# A nanobody against a probable phosphoglycerate mutase from Agromyces

Target, a probable phosphoglycerate mutase from Agromyces: MRLVRHGQTDWNAQGLIQGRQDIPLNDVGREQASEAAGRLVGLRYSAVVSSPLSRAAETARIIAAELGLASVEFEADLVEQELGAAEGTPWAELAEAFPGGAIPGIEPHARLIERAAAALERIGRLHDPGNVVVVSHGALINAITAHAARTRDQRPGPVANGSISEIEVLDGRIELVPELIAGSS

Starting nanobody (VHH): DVQLVESGGGSVQAGGSLRLSCAASGRTSSLYVMAWFRQAPGKEREFVVAIQRSSGITSYADSVKGRFTISVDNAKDTVYLQMNSLKPEDTAVYYCAASLSVIFFEANMQYWGLGTQVTVSS

The predicted pose of the binder on its target:
């Protein structure tokens, strides 16, 4: 399965914390979604499954259309980490805004990994043996790819807007596929 | 796994400068944030500065703004802390830390270095 981070939003460009806030793609983000679709060609996909947040959903709809798929499926557990009171805060101002280091309403990192792994296992079972494109968010993809790297001698790739990471779901384990990890040089 | 190794600590007179380095090795490409913390004798460890590796966006503690500058060399997986106009209250063990999350508070750091001593004499 191929994990795609949604395209850029205006809040990405401004360095604002998004979390569960429903910020739409900007023009750069729509271009990134089309470019990601171009990098996904060469395989036949059975589905595109997305976070229901609009930036992910729009990225997924662009990819599905360009790959010739009729629709996008939605998985609520693919939503970004809930960042609670930090949402809308400039990242550069987090230390000042939260001097004690506590963010009310933040989703624990372990919970993020748990729900991401369970969601990817369900998607993998539902679409086995097919290839699936999964559109989600930076914190979720980074957490699950780093979690998968811990179980194998593998290098996770960078998780930029429109990036693609390949994983396999095998017997309840999530593993990175080395050939698609990479900001190549 | 990720390993973080600090270097560049030492003794300097007040008003002086030091440059710390933190070299990350191993599975470093998923490190989203790199940061510096410090712990003075008898005090709790406190945040100093963080940088997002991909964007270069920084966040500084108020006590070091204008005096300290963080930078990153992603090709070498190394962050630097340039410390200027040092004060005796900057005396501490400085720890490099890294997070897989956008949040850079102490509880969110997954990887820690062993620290390097900085001593500022009056």

All structures and binding effects described here were computed, and none was measured in a laboratory. Residues are numbered sequentially along each chain, not by an antibody scheme.

The site had two main patches. One was the target helix from W91 to E96 with nearby L83, F98 and I103, met chiefly by the binder's CDR2 and CDR3. The other was the target helix carrying N142 and A146 and the loop after it, met chiefly by CDR1. Each design below was made from, and compared with, the best one so far, called the working design.

## 1. F104I

The binder's F104, in CDR3, rested against target W91 and L94. Introducing F104I was predicted to lower binding. The complex could no longer be placed reliably, so no contacts explained the loss. Isoleucine is also hydrophobic, but its branched shape may have fitted poorly here. F104 stayed.

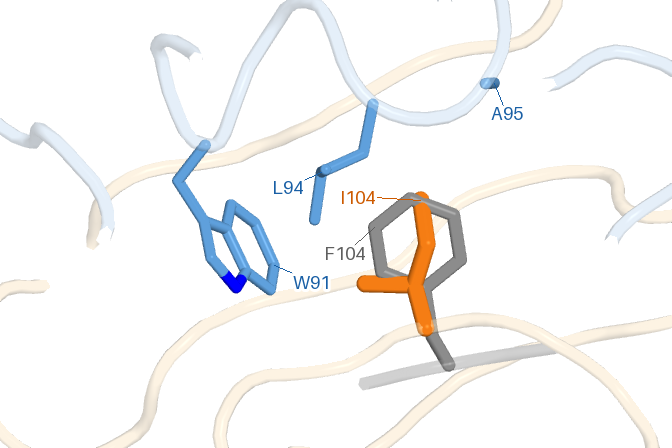
F104I beside target W91, L94 and A95, with the old side chain gray, the new one orange and target residues blue. In every panel, a dashed line is a polar contact in that particular model; a bond that most other predictions lack is treated as absent in the text.

## 2. S59P and F105Y

Binder S59, in CDR2, touched target W91 and A92 and hydrogen-bonded to the A92 backbone. Binder F105 lay against target L94, A95, F98, G101 and I103. In the prediction, the pair severely impaired binding and left no dependable pose. Proline cannot donate a hydrogen bond, and tyrosine brings a hydroxyl to a largely nonpolar surface, so either could have been responsible. Neither was kept.

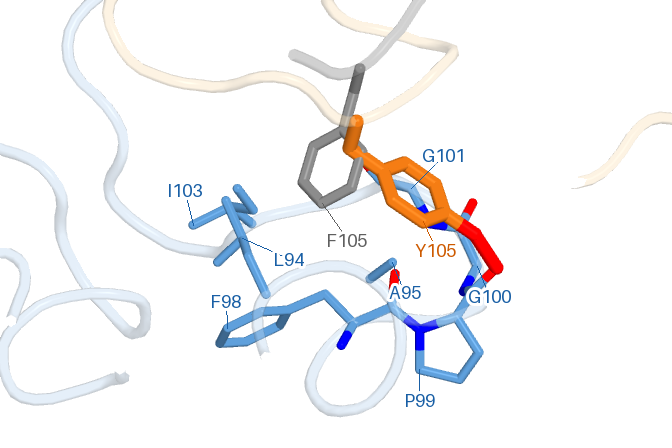
F105Y with target L94, A95, F98, G101 and I103.

## 3. R27Q

Binder R27, in CDR1, hydrogen-bonded to the backbone of target R152 and leaned on D153. Predicted binding after R27Q was about unchanged. Glutamine bonded to the backbone of target A149 instead, and binder V102 gained contact with target I17. The positive charge seemed dispensable, but with no gain, R27 remained.

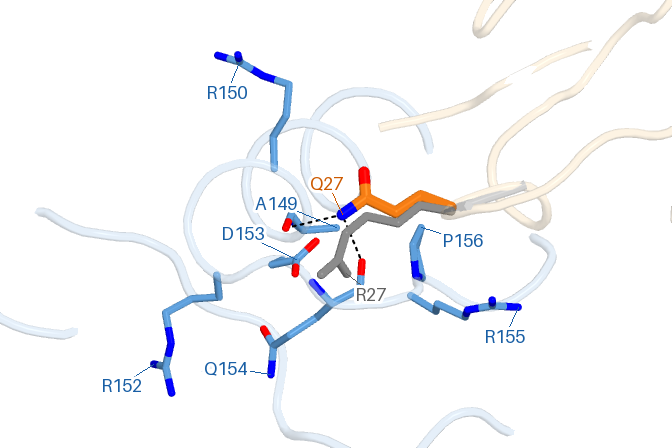
R27Q beside the target loop from A149 to P156.

## 4. S30D

Binder S30 touched target A146 and made a backbone hydrogen bond to target N142. S30D was expected to weaken binding. Aspartate formed a salt bridge with target R155, but both original contacts disappeared. The charge pair apparently did not repay the lost hold on the helix, and the mutation was dropped.

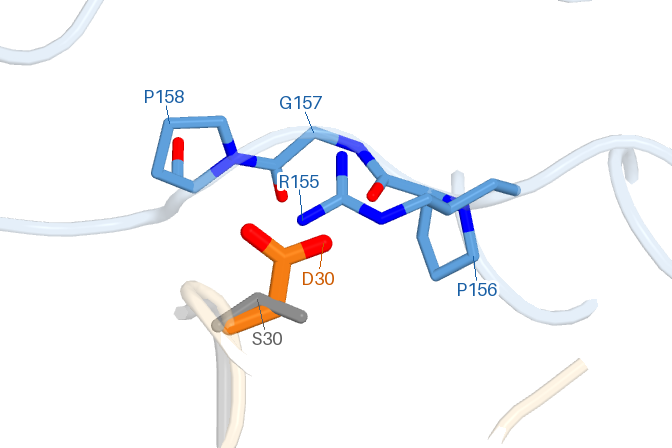
S30D with target R155 to P158, the old binder laid onto the new pose.

## 5. Y32S, Q52W and I103L

Binder Y32 grazed target N142, Q52 lay against target W91, and the binder's I103 met target L83 and the target's own I103. Together the mutations made a far looser predicted binder, with no trustworthy pose. They altered all three CDRs at once, so the loss could not be assigned to any one. All were discarded.

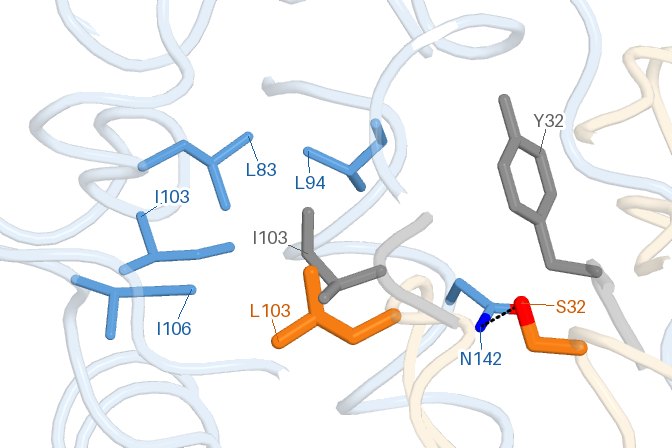
I103L and Y32S with target L83, L94, I103, I106 and N142.

## 6. S29G

Binder S29 only brushed the target loop from R155 to P158. Introducing S29G raised predicted binding. Glycine stayed in faint contact with target P156 to P158 and now skimmed N142 rather than R155. These contacts explained little, though glycine's backbone freedom may have helped CDR1 settle. This became the working design.

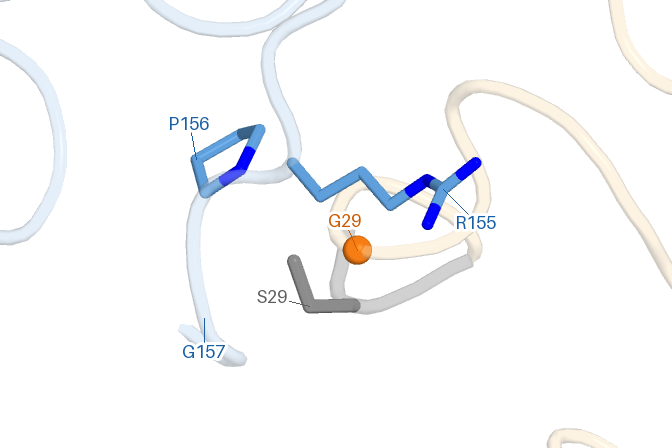
S29G beside target R155, P156 and G157.

## 7. G29S and Q52P

Binder G29 lightly touched target N142 and P156 to P158, while Q52 sat against target W91. The pair was predicted to impair binding heavily. The restored serine lay loosely by target N142, A146 and A149, and proline still touched W91. Undoing the previous gain presumably cost something, and proline may have strained CDR2, though it was not tested separately. Both were rejected.

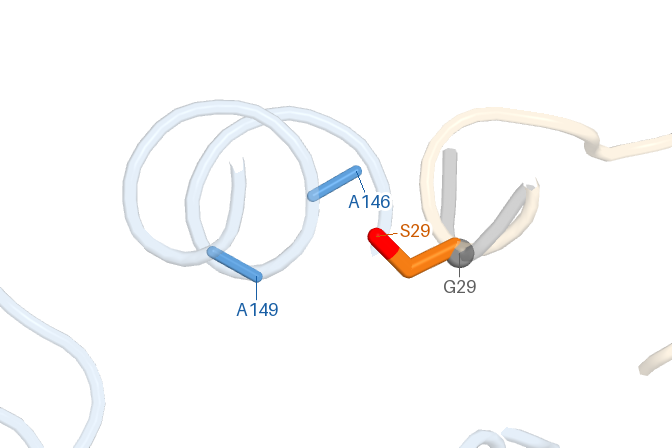
G29S with target A146 and A149, the old binder laid onto the new pose.

## 8. S30F

Binder S30 again offered a backbone hydrogen bond to target N142 and contact with A146. Modelled binding after S30F improved. Phenylalanine kept both and also reached target T145, A149, R155 and L176, although binder Y32 lost contact with target A139. The ring probably covered nonpolar surface that serine was too small to reach. F30 joined the working design.

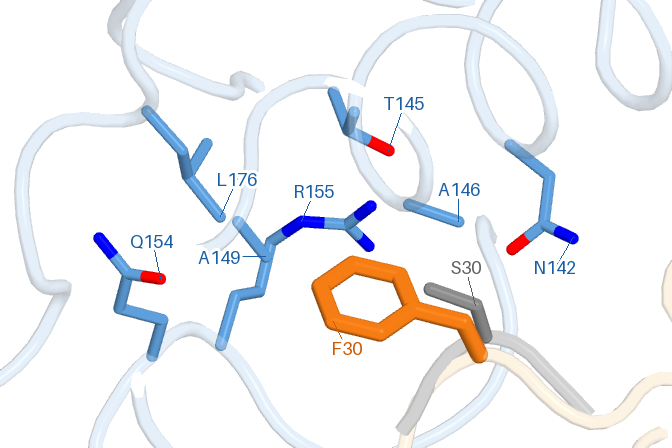
S30F among target N142, T145, A146, A149, R155 and L176.

## 9. F30M

Binder F30 spanned target T145, A146, A149, R155 and L176, with its backbone bonded to N142. F30M was expected to weaken binding. Methionine kept the hydrogen bond, T145 and A146 but lost the rest, while binder R27 gained contact with target R152. A slim, flexible chain seemed to cover this patch less well than a flat ring. F30 was retained.

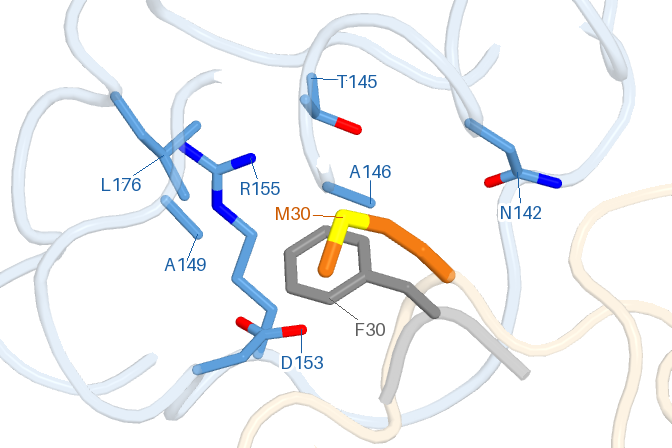
F30M with target N142, T145, A146, A149, R155 and L176.

## 10. F105I

In the working design, binder F105 contacted target L94, F98, G101 and I103. F105I made a looser binder in the model. Isoleucine held on to G101 and I103 but no longer reached L94 or F98, suggesting that hydrophobicity without enough reach was insufficient. F105 stayed.

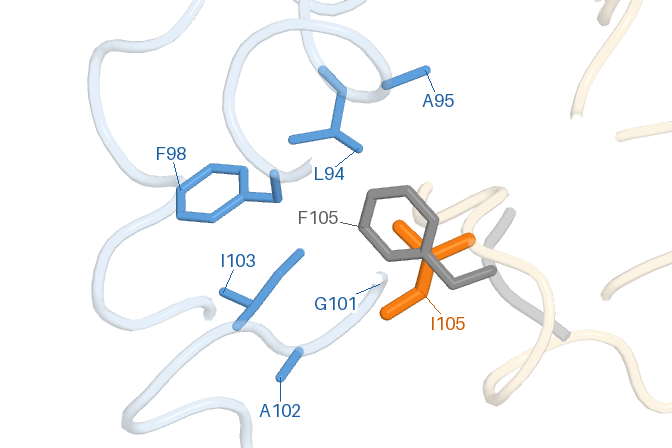
F105I with target L94, F98, G101 and I103.

## 11. V33L and I57Y

Binder V33 and I57 both bordered target W91. Introducing the pair left predicted binding about the same. Both new residues still touched W91, and tyrosine added contact with target G15 and a hydrogen bond to the A13 backbone. Larger side chains seemed tolerated here, at least together, but brought no net benefit and were not adopted.

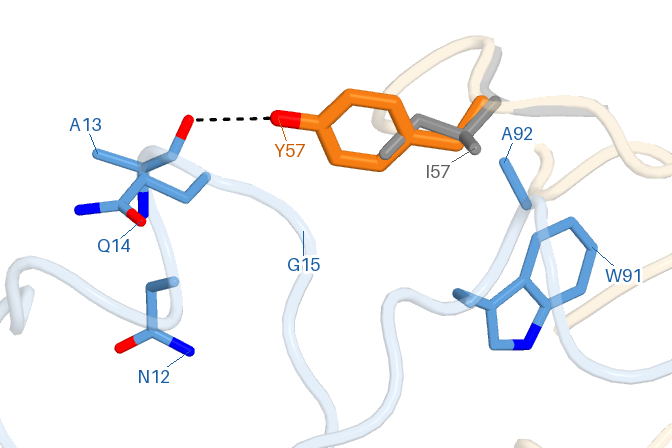
I57Y near target A13, G15, W91 and A92.

## 12. Q110H

Binder Q110, in CDR3, had no consistent contact with the target. Q110H was predicted to improve binding. Histidine made only glancing contact with target H109, too little to explain the gain with any certainty. It was carried forward.

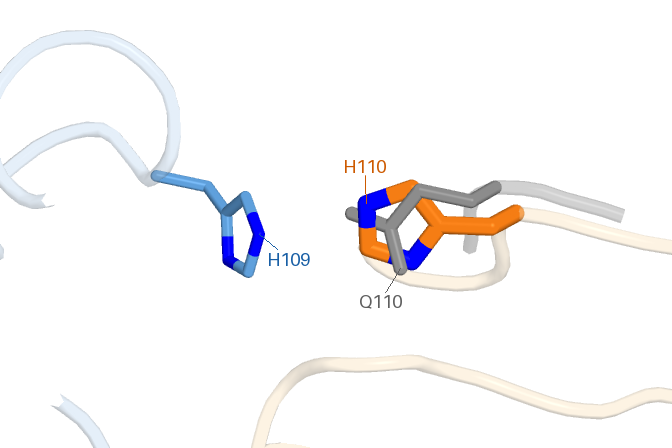
Q110H beside target H109.

## 13. F30T

Binder F30 still covered target T145, A146, A149, R155 and L176 and bonded to N142. Computed binding after F30T was greatly reduced. Threonine retained only A146. Elsewhere, binder G26 lost its backbone hydrogen bond to target Q154, and binder S54 left target P158. The ring may therefore have steadied neighbouring contacts as well as its own, and it was kept.

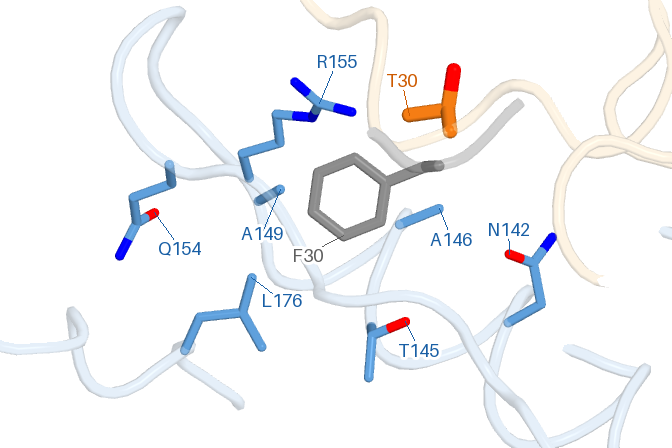
F30T with target N142, T145, A146, A149, R155 and L176.

## 14. S59D, S101T and F105W

Binder S59 touched target W91 and A92, bonding to the A92 backbone. S101 skimmed target Q81 and H109, and F105 lay against target L94, A95, F98, G101 and I103. The combination was expected to weaken binding sharply.

Aspartate kept its packing but bonded to the L94 and A95 backbone instead, and threonine pressed against H109. Tryptophan kept the phenylalanine's partners and added a hydrogen bond to the G101 backbone. Binder G26 lost its bond to target Q154, while binder D62 moved away from the like-charged target E96. These changes did not explain so large a loss or single out a mutation. None was kept.

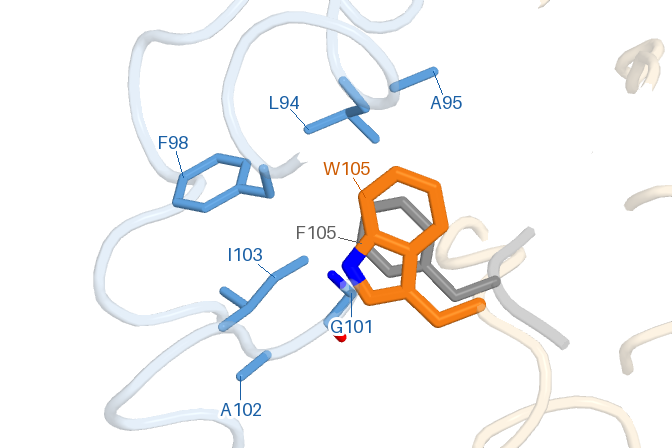
F105W with target L94, A95, F98, G101 and I103.

## 15. Y32W, V102I and N108H

Binder Y32 now rested on target G138 and N142. V102 touched target L83 and made a backbone hydrogen bond to W91, and N108 had no lasting contact. Together the mutations made a tighter predicted binder. Tryptophan extended the contact to target A139 and P158, isoleucine kept the hydrogen bond but lost L83, and histidine met target I106. Wider coverage by the rings was a plausible reason, though no mutation was isolated. All three entered the working design.

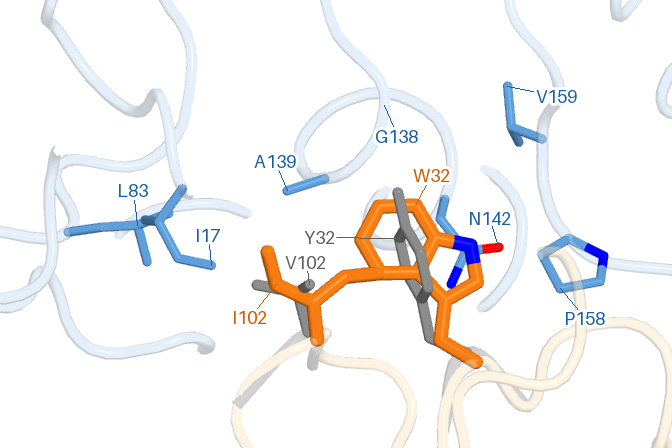
Y32W and V102I with target L83, G138, A139, N142 and P158.

## 16. S101G and F104P

Binder S101 lay marginally against target Q81 and H109, and F104 contacted target W91, L94 and A95. Introducing the pair raised predicted binding. Glycine made no stable contact, and proline kept W91 and L94. Binder I102 regained target L83, binder I103 reached target I106, and S59 bonded to the target A95 backbone, while S54 lost target P158. A flexible glycine and a rigid proline may jointly have seated CDR3 better. Since isoleucine at 104 had fared worse, backbone shape may have mattered more than bulk. Both were kept.

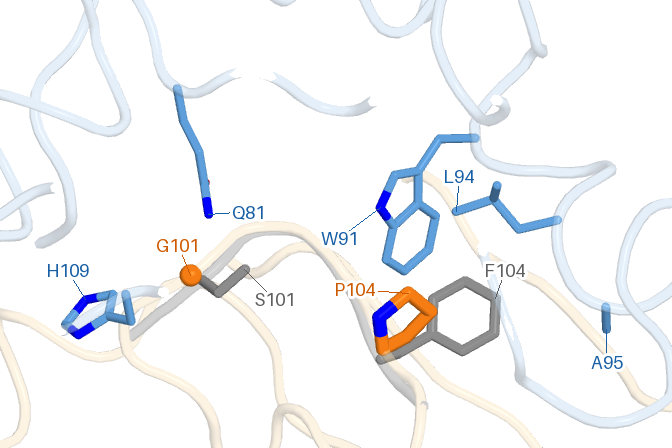
F104P and S101G with target Q81, W91, L94, A95 and H109.

## The final design and what the target favored

Design 16 was the best overall, with a confidently modelled interface and far better predicted binding than the start. It carried S29G, S30F, Y32W, S101G, V102I, F104P, N108H and Q110H.

Final sequence: DVQLVESGGGSVQAGGSLRLSCAASGRTGFLWVMAWFRQAPGKEREFVVAIQRSSGITSYADSVKGRFTISVDNAKDTVYLQMNSLKPEDTAVYYCAASLGIIPFEAHMHYWGLGTQVTVSS

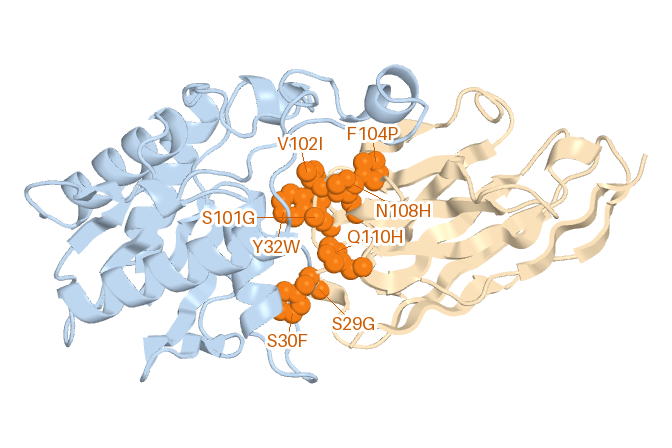
The whole final complex, with the target pale blue, the binder pale orange and side chains that differ from the start as orange spheres.

The predictions favored broad nonpolar coverage of both patches, supported by backbone hydrogen bonds. At the target's N142 helix, they favored phenylalanine at binder position 30, reaching A149 and L176, with glycine at 29. Binder F30 and L100 both bonded to N142 through their backbones. Tryptophan at 32 fitted beside target G138 and P158, though its benefit was seen only in combination.

Around target W91, the favored arrangement used binder V33, A50, Q52, I57 and S59, with hydrophobic I102 and I103 reaching target L83 and phenylalanine at 105 spanning target L94 and F98. Glycine at 101 and proline at 104 were favored as a pair. Histidine at 110 helped near target H109, while histidine at 108 was supported only as part of a group.

The predictions argued against aspartate, methionine or threonine at 30 and isoleucine at 104 or 105. Replacements at 52 and 59, and other aromatics at 105, appeared only in combinations that fared far worse, so they remained suspect without being individually ruled out. A new salt bridge or hydrogen bond was not in itself enough to improve predicted binding.